The target is the Antitoxin SocA-like Panacea domain-containing protein.

Target sequence: MARVNDVARYILERSGGHMSTMKLQKLAYYSQAWSLVWDEKPLFSSRIEAWANGPVTRDLYKAHRGQFNAEINMFPGDSGNLNSDEKETIDTVLGAYGHLSGQQLSDLSHSERPWREARTNVPEGAPSTNEVSPEVMQDFYSAMHSSGME

Starting minibinder sequence: MTPEEQLKKLGAEVKKVLKNNDKDIKEVIKYLIEFKKNVKDPDLVSQTIFIFYELYKDAKDDFEKLDDENERAQKIKKAEELLLEIIEYFDKKQ

Here is the predicted structure of the unmutated complex.
Amino acid sequence: MARVNDVARYILERSGGHMSTMKLQKLAYYSQAWSLVWDEKPLFSSRIEAWANGPVTRDLYKAHRGQFNAEINMFPGDSGNLNSDEKETIDTVLGAYGHLSGQQLSDLSHSERPWREARTNVPEGAPSTNEVSPEVMQDFYSAMHSSGME
Amino acid sequence: MTPEEQLKKLGAEVKKVLKNNDKDIKEVIKYLIEFKKNVKDPDLVSQTIFIFYELYKDAKDDFEKLDDENERAQKIKKAEELLLEIIEYFDKKQ
């Protein structure tokens, strides 16, 4: 099982070395989501929280907090710790989602059950640390995969 | 000054207000107005709001370390109220 900082370094390496911190967070989220579907196991063990701007991993936030852009040197990890299956999962996610902006990925996550269920009874725009359930992620994205939707 | 440099100054003021539970947000508003002059991109708006939530979470984590349950709850509630007030100023007309 990878560390989320190893995943972040790989995403950045494959994406030109920088992106908004919001976009990085969402690409890490979708990498986890599709690992749960394709490999039937999490890509990383870090908790995902349902923040107002979409899913956020607290451990990535600790590395980039207060920064507008994510740069490779912010993340204390090593993409060499990823095996070929883990890299293949991330590459597939980058192919499917990498063209979307951070705002577009945030909007997409707001339309999807895993984030919405974690925000049950949370007023719109209010801060929350509620966990985005891996089980709900696996169920939702598995159903999407079976229908041929992305 | 670049939008990134302006955001850094704004972030420092927001961080100060949230960590101190400071109801006087005049300096935050001053930097917000200056920053808003350069905000044209919806992604920049969203990223700025995301950073305000980051700063709130950082302050909340510090307050969670307090021993007194009532003080802890009060400080977290005030930080949330300040965060939402700042976001309202940023979204509404600035």

All structures here, and every judgement that a mutation strengthens, weakens or preserves binding, are computed rather than measured.

The first design carries S46N, in helix 3 of the binder, where the serine lies against target M22 and Q103 and hydrogen-bonds to the latter. Bearing this mutation, the binder is predicted to bind far less strongly. The complex cannot be modelled reliably, but the site may be too tight for the larger amide. The starting design remains the parent sequence.

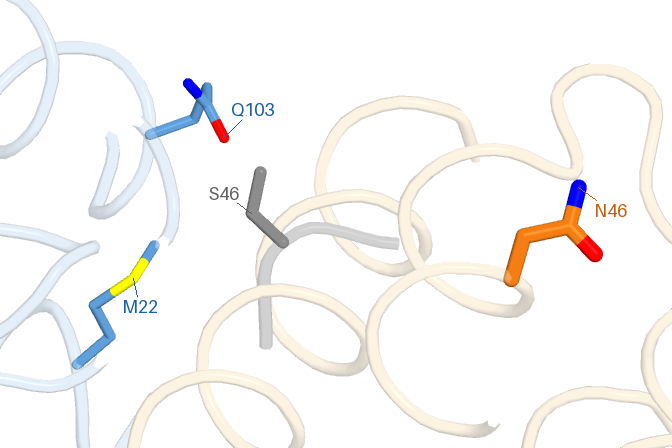
S46N overlaid on the parent's pose, with the old side chain in gray, the new one in orange and target M22 and Q103 in blue. Here and below, any dashes link polar atoms that lie close in one sampled model; the description keeps to bonds found in a majority of the models.

F50I, a turn further along helix 3, replaces a ring surrounded by target T21, M22, W51, N53, V56 and H64. With F50I applied, predicted binding is sharply reduced. No dependable placement of the binder emerges. A branched aliphatic side chain probably cannot fill this largely hydrophobic pocket as a flat ring does.

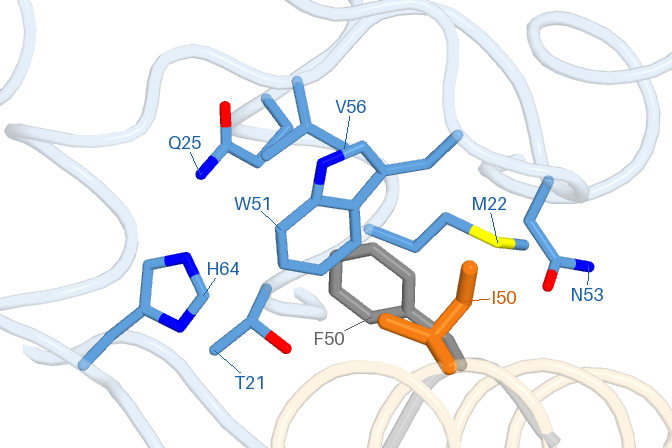
F50I overlaid on the parent's pose, among target residues including M22, W51 and H64.

F50V puts a still smaller side chain in place of the same pocket-bound ring. If you make this mutation, computed binding goes down steeply. The binding mode is again uncertain, and the likely lesson is that hydrophobicity without the right size and shape is insufficient. F50 stays.

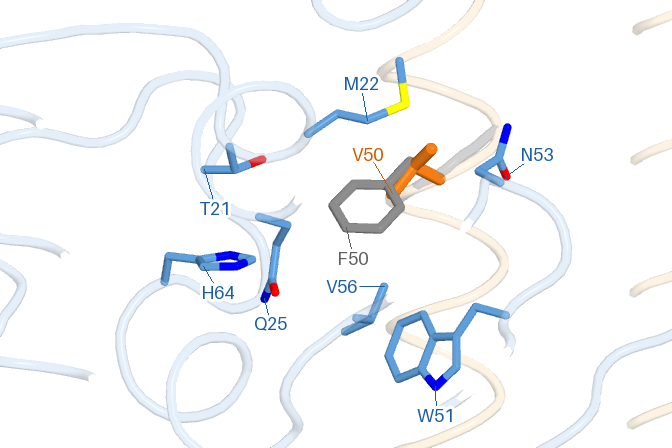
F50V superimposed on the parent's pose, near target M22, W51 and V56.

L44S changes a helix 3 leucine that rests on F68, in a target loop. Relative to the parent sequence, L44S is predicted to make a far poorer binder. There is no trustworthy model of its contacts, though a small polar serine would be expected to cover the target's aromatic ring poorly. The leucine is kept.

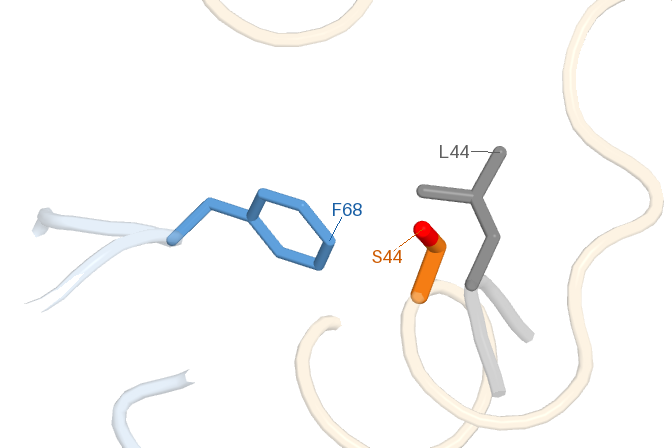
L44S on the binder, beside target F68.

I49K alters a helix 3 isoleucine that only grazes target N53. Under this variant, the modelled interaction is strongly favoured, and the design becomes the parent sequence. The lysine has equally little contact with N53, so the contacts do not explain the gain. One possibility is that a charged, flexible side chain suits the edge of the interface better than a hydrophobic one.

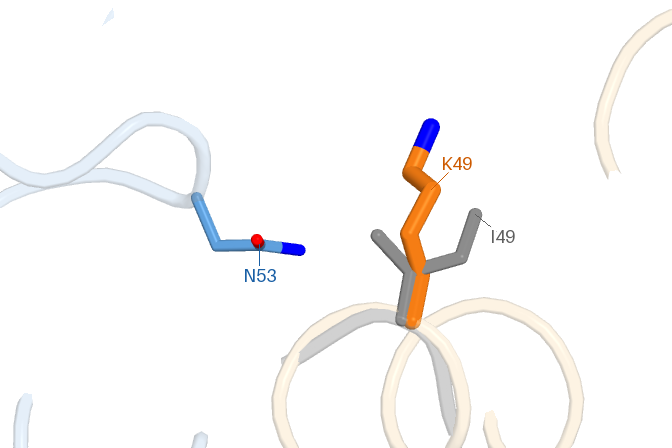
I49K on the binder, beside target N53.

E54A shortens a helix 3 glutamate that lies against target W51, Y61 and R65 and hydrogen-bonds to the backbone of G66. When it comes to E54A, predicted binding gets much worse. Alanine still touches W51 and Y61 but loses R65 and the bond to G66. Elsewhere, binder L44 parts from target F68, while binder K57 and D58 settle against target R58 and R65, respectively. Losing the polar link to G66 is a plausible cause.

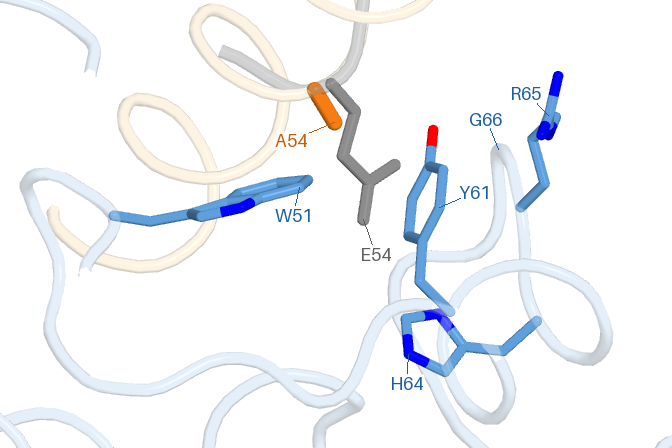
E54A with target W51, Y61, H64, R65 and G66.

E54D keeps the charge of that same glutamate, with its bond to target G66, but removes a methylene group. Bearing E54D, the binder is expected to bind far less strongly. It cannot be placed on the target with confidence. Negative charge alone seems insufficient, and a carboxylate held closer to the helix may be badly positioned. The parent sequence keeps E54.

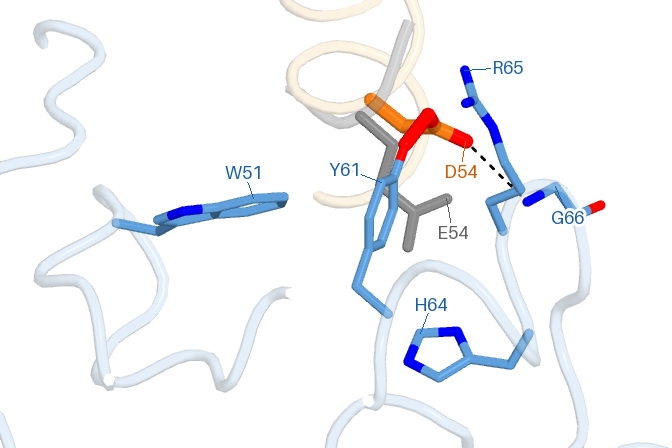
E54D with target W51, Y61, H64, R65 and G66.

I51Y introduces an aromatic ring where a helix 3 isoleucine meets target G66. With I51Y applied, computed binding is reduced. The tyrosine keeps G66 and also reaches target F68, but binder E54 loses its contact with target W51. The extra bulk may disturb the neighbouring fit by more than the new contact repays, and the isoleucine stays.

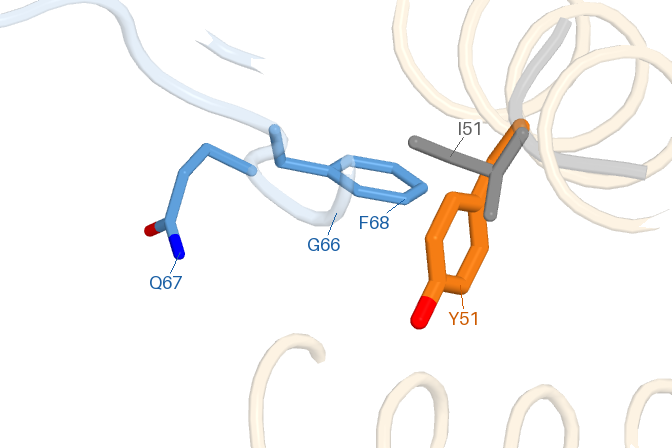
I51Y beside target G66, Q67 and F68.

K57E reverses the charge of a helix 3 lysine that touches target W51, Y61 and T129 and sits close to the positively charged R58. If you make K57E, predicted binding goes up. The glutamate keeps W51 and Y61, gives up T129 and forms a salt bridge with R58. Binder Y53 also gains packing against target G125, and binder E54 a hydrogen bond to target H64. Turning repulsion into attraction is the likely reason, and K57E joins I49K in the parent sequence.

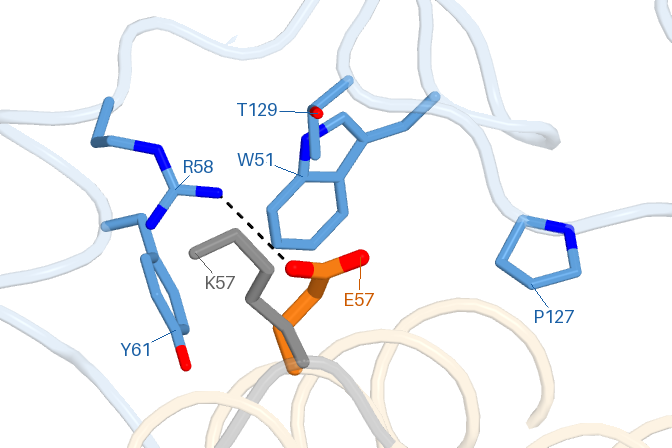
K57E among target residues including W51, R58, Y61 and T129.

L44F swaps the leucine resting on target F68 for an aromatic residue. Relative to the parent sequence, it makes a roughly equivalent binder in the prediction. The new ring contacts F68 too. Taken with L44S, this suggests that the position needs a sizeable hydrophobic side chain but gains little from aromaticity. The mutation is not carried forward.

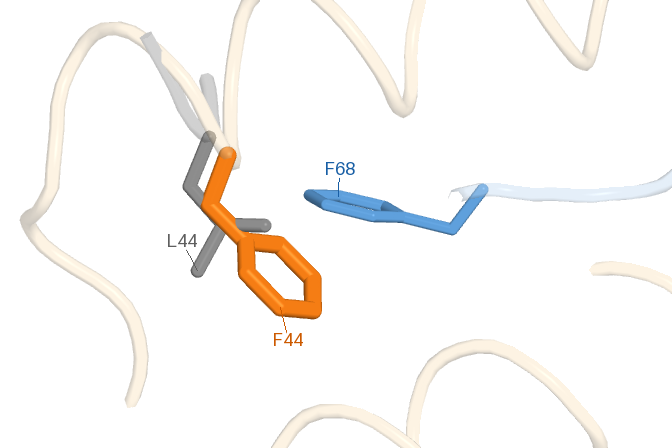
L44F on the binder, beside target F68.

D58S removes a helix 3 carboxylate that forms a salt bridge with target R65, at a position whose backbone hydrogen-bonds to target Y61. Under this variant, the computed interaction is essentially unaffected. Serine keeps the backbone bond, while the salt bridge disappears, as does the bond from the backbone of binder E54 to Y61. The ion pair may be worth little because water competes for both charges. D58 is retained.

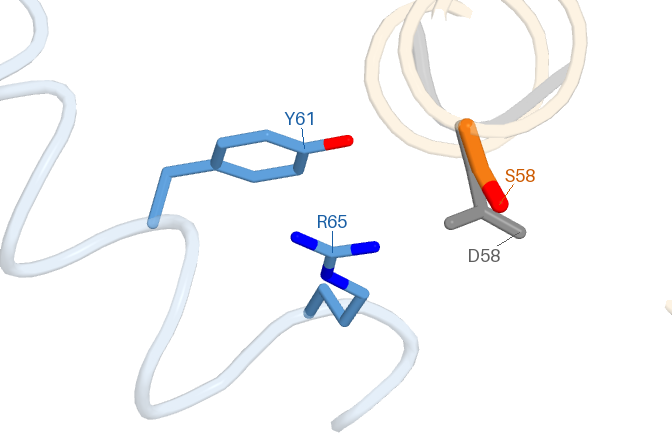
D58S beside target Y61 and R65.

F50W enlarges the ring enclosed by target T21, M22, W51, N53, V56 and H64. With tryptophan here, modelled binding gets much worse. The indole keeps M22, N53 and H64 and adds target Q25, but loses T21, W51 and V56. Binder I51 picks up target F68, and binder Q47 loses its hydrogen bond to the M22 backbone. Tryptophan seems too large to sit as phenylalanine does, and it is not adopted.

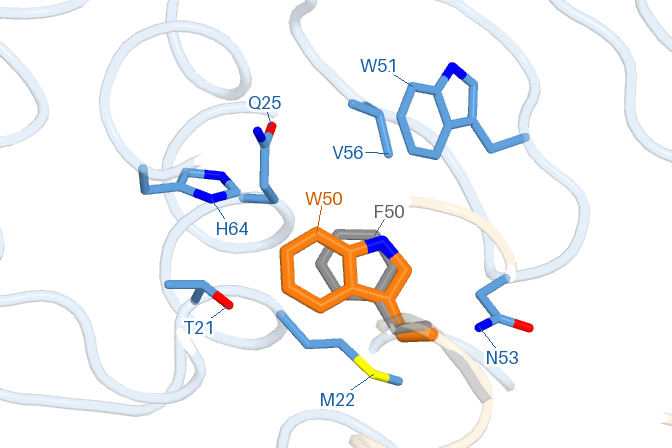
F50W among target residues including M22, Q25, W51 and H64.

E54Y replaces a glutamate that, in the current parent sequence, lies against target W51 and Y61, hydrogen-bonds to H64 and bonds through its backbone to Y61. Bearing E54Y, the binder is predicted to bind less strongly. Tyrosine preserves these contacts and adds packing against H64, and binder Y53 reaches target W51. However, binder F50 trades target T21 and H64 for Q25, which suggests that the new ring crowds the adjacent pocket. E54 stays.

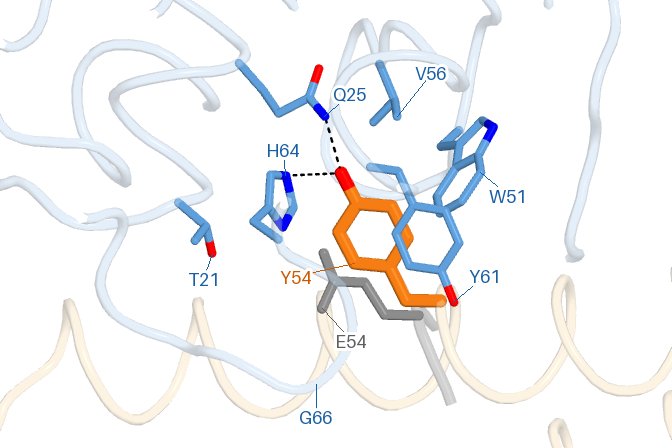
E54Y among target residues including W51, Y61 and H64.

L7A trims a leucine in binder helix 1 that leans on target F68. With L7A applied, predicted binding is enhanced, and the mutation enters the parent sequence. Alanine still touches F68, binder K8 now does too, and binder I51 gains contact with target G66 and F68. The smaller side chain probably lets this target loop settle more closely against helices 1 and 3.

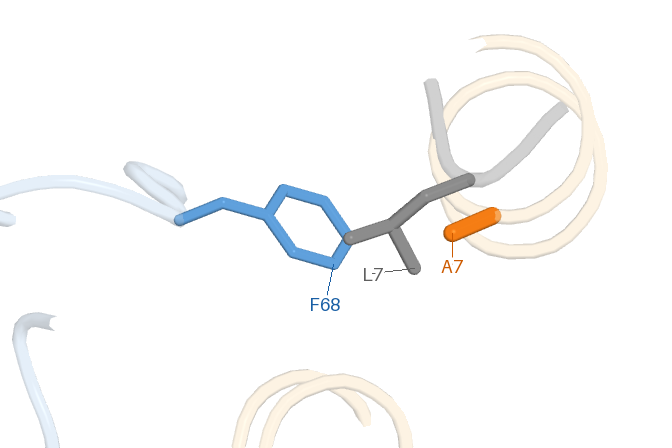
L7A on the binder, beside target F68.

E54S puts a small hydroxyl side chain in place of the glutamate, which now hydrogen-bonds to the target G66 backbone as well as contacting target W51, Y61 and H64. If you make E54S, computed binding stays about level. Serine keeps the G66 bond and the backbone bond to Y61, but loses the packing and the bond to H64. Binder Q47 gains a bond to the backbone of target F68, while binder L44 loses touch with that residue. The contrast with alanine suggests that a well-placed polar group matters more than length, although the parent sequences differ. The glutamate is retained.

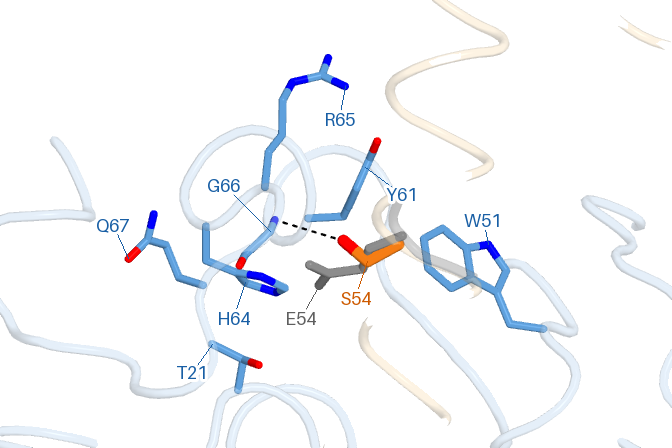
E54S among target residues including W51, Y61, H64 and G66.

F50W is next made in the parent sequence that includes L7A, where the phenylalanine has the same pocket neighbours as before. Relative to this parent, it is predicted to make a far poorer binder. The indole meets target M22, Q25, N53 and V56 but not T21, W51 or H64, and binder Q47 loses a hydrogen bond to target S20. Both tryptophan designs lose T21 and W51, pointing to a shape mismatch with the pocket itself.

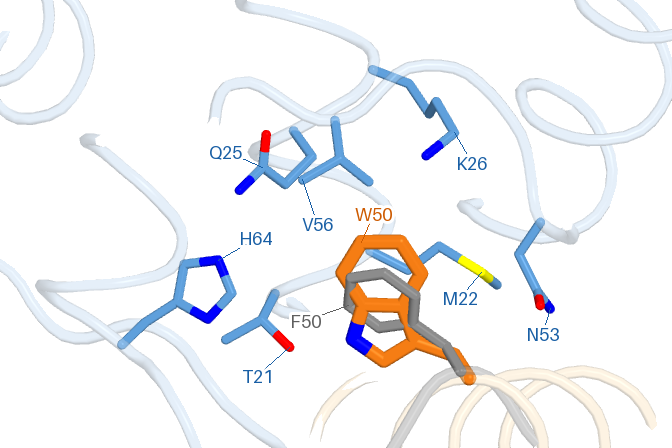
F50W among target residues including M22, Q25, N53 and V56.

F50G removes the side chain from that pocket altogether. Under this variant, the modelled interaction is strongly disfavoured. Glycine only brushes target N53. Binder Q47 loses its hydrogen bonds to target S20 and M22, and binder E54 its bond to target H64, while new ones form from binder S46, Q47 and D58. These presumably cannot make up for an empty pocket, and glycine may also destabilise the helix.

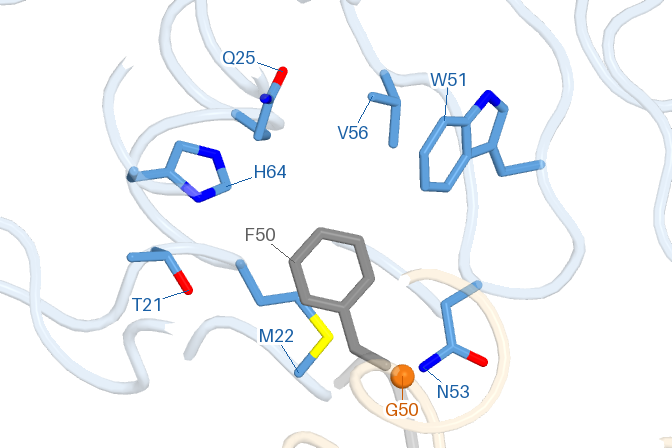
F50G with target residues including M22, W51, N53 and H64.

F50N offers a polar amide in place of the ring held between target M22, W51 and their neighbours. When it comes to F50N, predicted binding gets much worse. Asparagine touches only target N53, to which it hydrogen-bonds, and binder Q47 and E54 lose the same bonds as with glycine. A polar contact is apparently no substitute for burying the ring, so F50 stays.

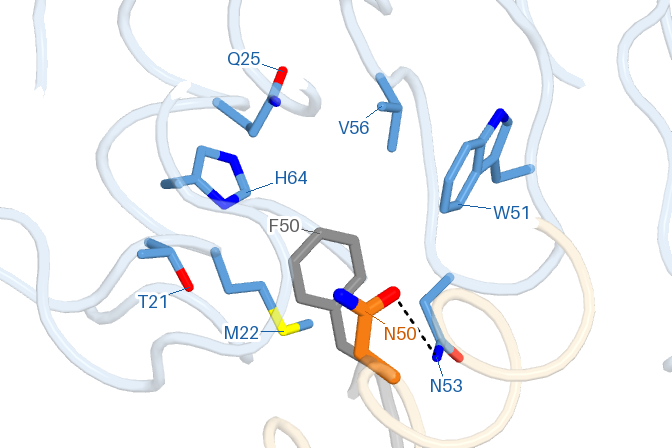
F50N with target residues including M22, W51, N53 and H64.

The best design overall carries L7A, I49K and K57E. It has a confidently modelled interface and is predicted to bind far better than the starting minibinder.

Final sequence: MTPEEQAKKLGAEVKKVLKNNDKDIKEVIKYLIEFKKNVKDPDLVSQTKFIFYELYEDAKDDFEKLDDENERAQKIKKAEELLLEIIEYFDKKQ

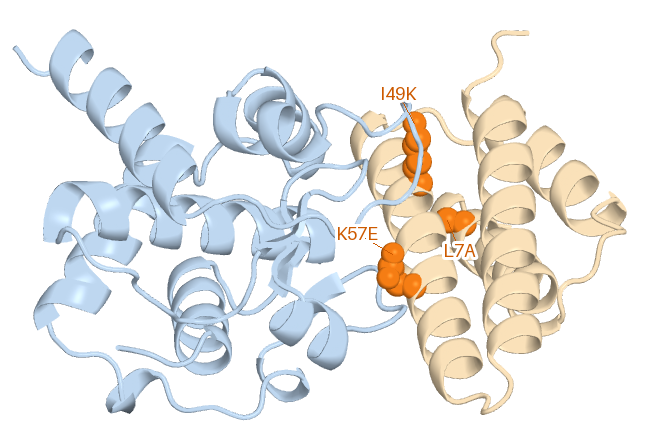
The whole final complex, with the target in pale blue, the binder in pale orange and the side chains from L7A, I49K and K57E as orange spheres.

The predictions favour a binder that presents helix 3 to the target, with phenylalanine at position 50 filling the pocket formed by target T21, M22, W51, N53, V56 and H64. Every replacement tried there, whether smaller, larger or polar, fares far worse. Around target F68, they favour leucine or phenylalanine at binder position 44, alanine over leucine at 7, and isoleucine over tyrosine at 51.

Among the polar positions, the predictions favour serine over asparagine at 46, glutamate at 57 to pair with target R58, and glutamate at 54, where serine is also tolerated in the final background. Lysine is strongly preferred to isoleucine at 49 for reasons the contacts leave open, whereas the salt bridge from binder D58 appears dispensable. The final model also has binder Q47 bonding to target S20, T21 and M22, binder D61 pairing with target R58 and R65, and binder Y53, Y56, E80 and L83 gathered around target P127, although no mutation tests these. The predictions argue against changing F50, placing a positive charge opposite target R58, using a small polar residue at 44, or putting alanine, aspartate or tyrosine at 54.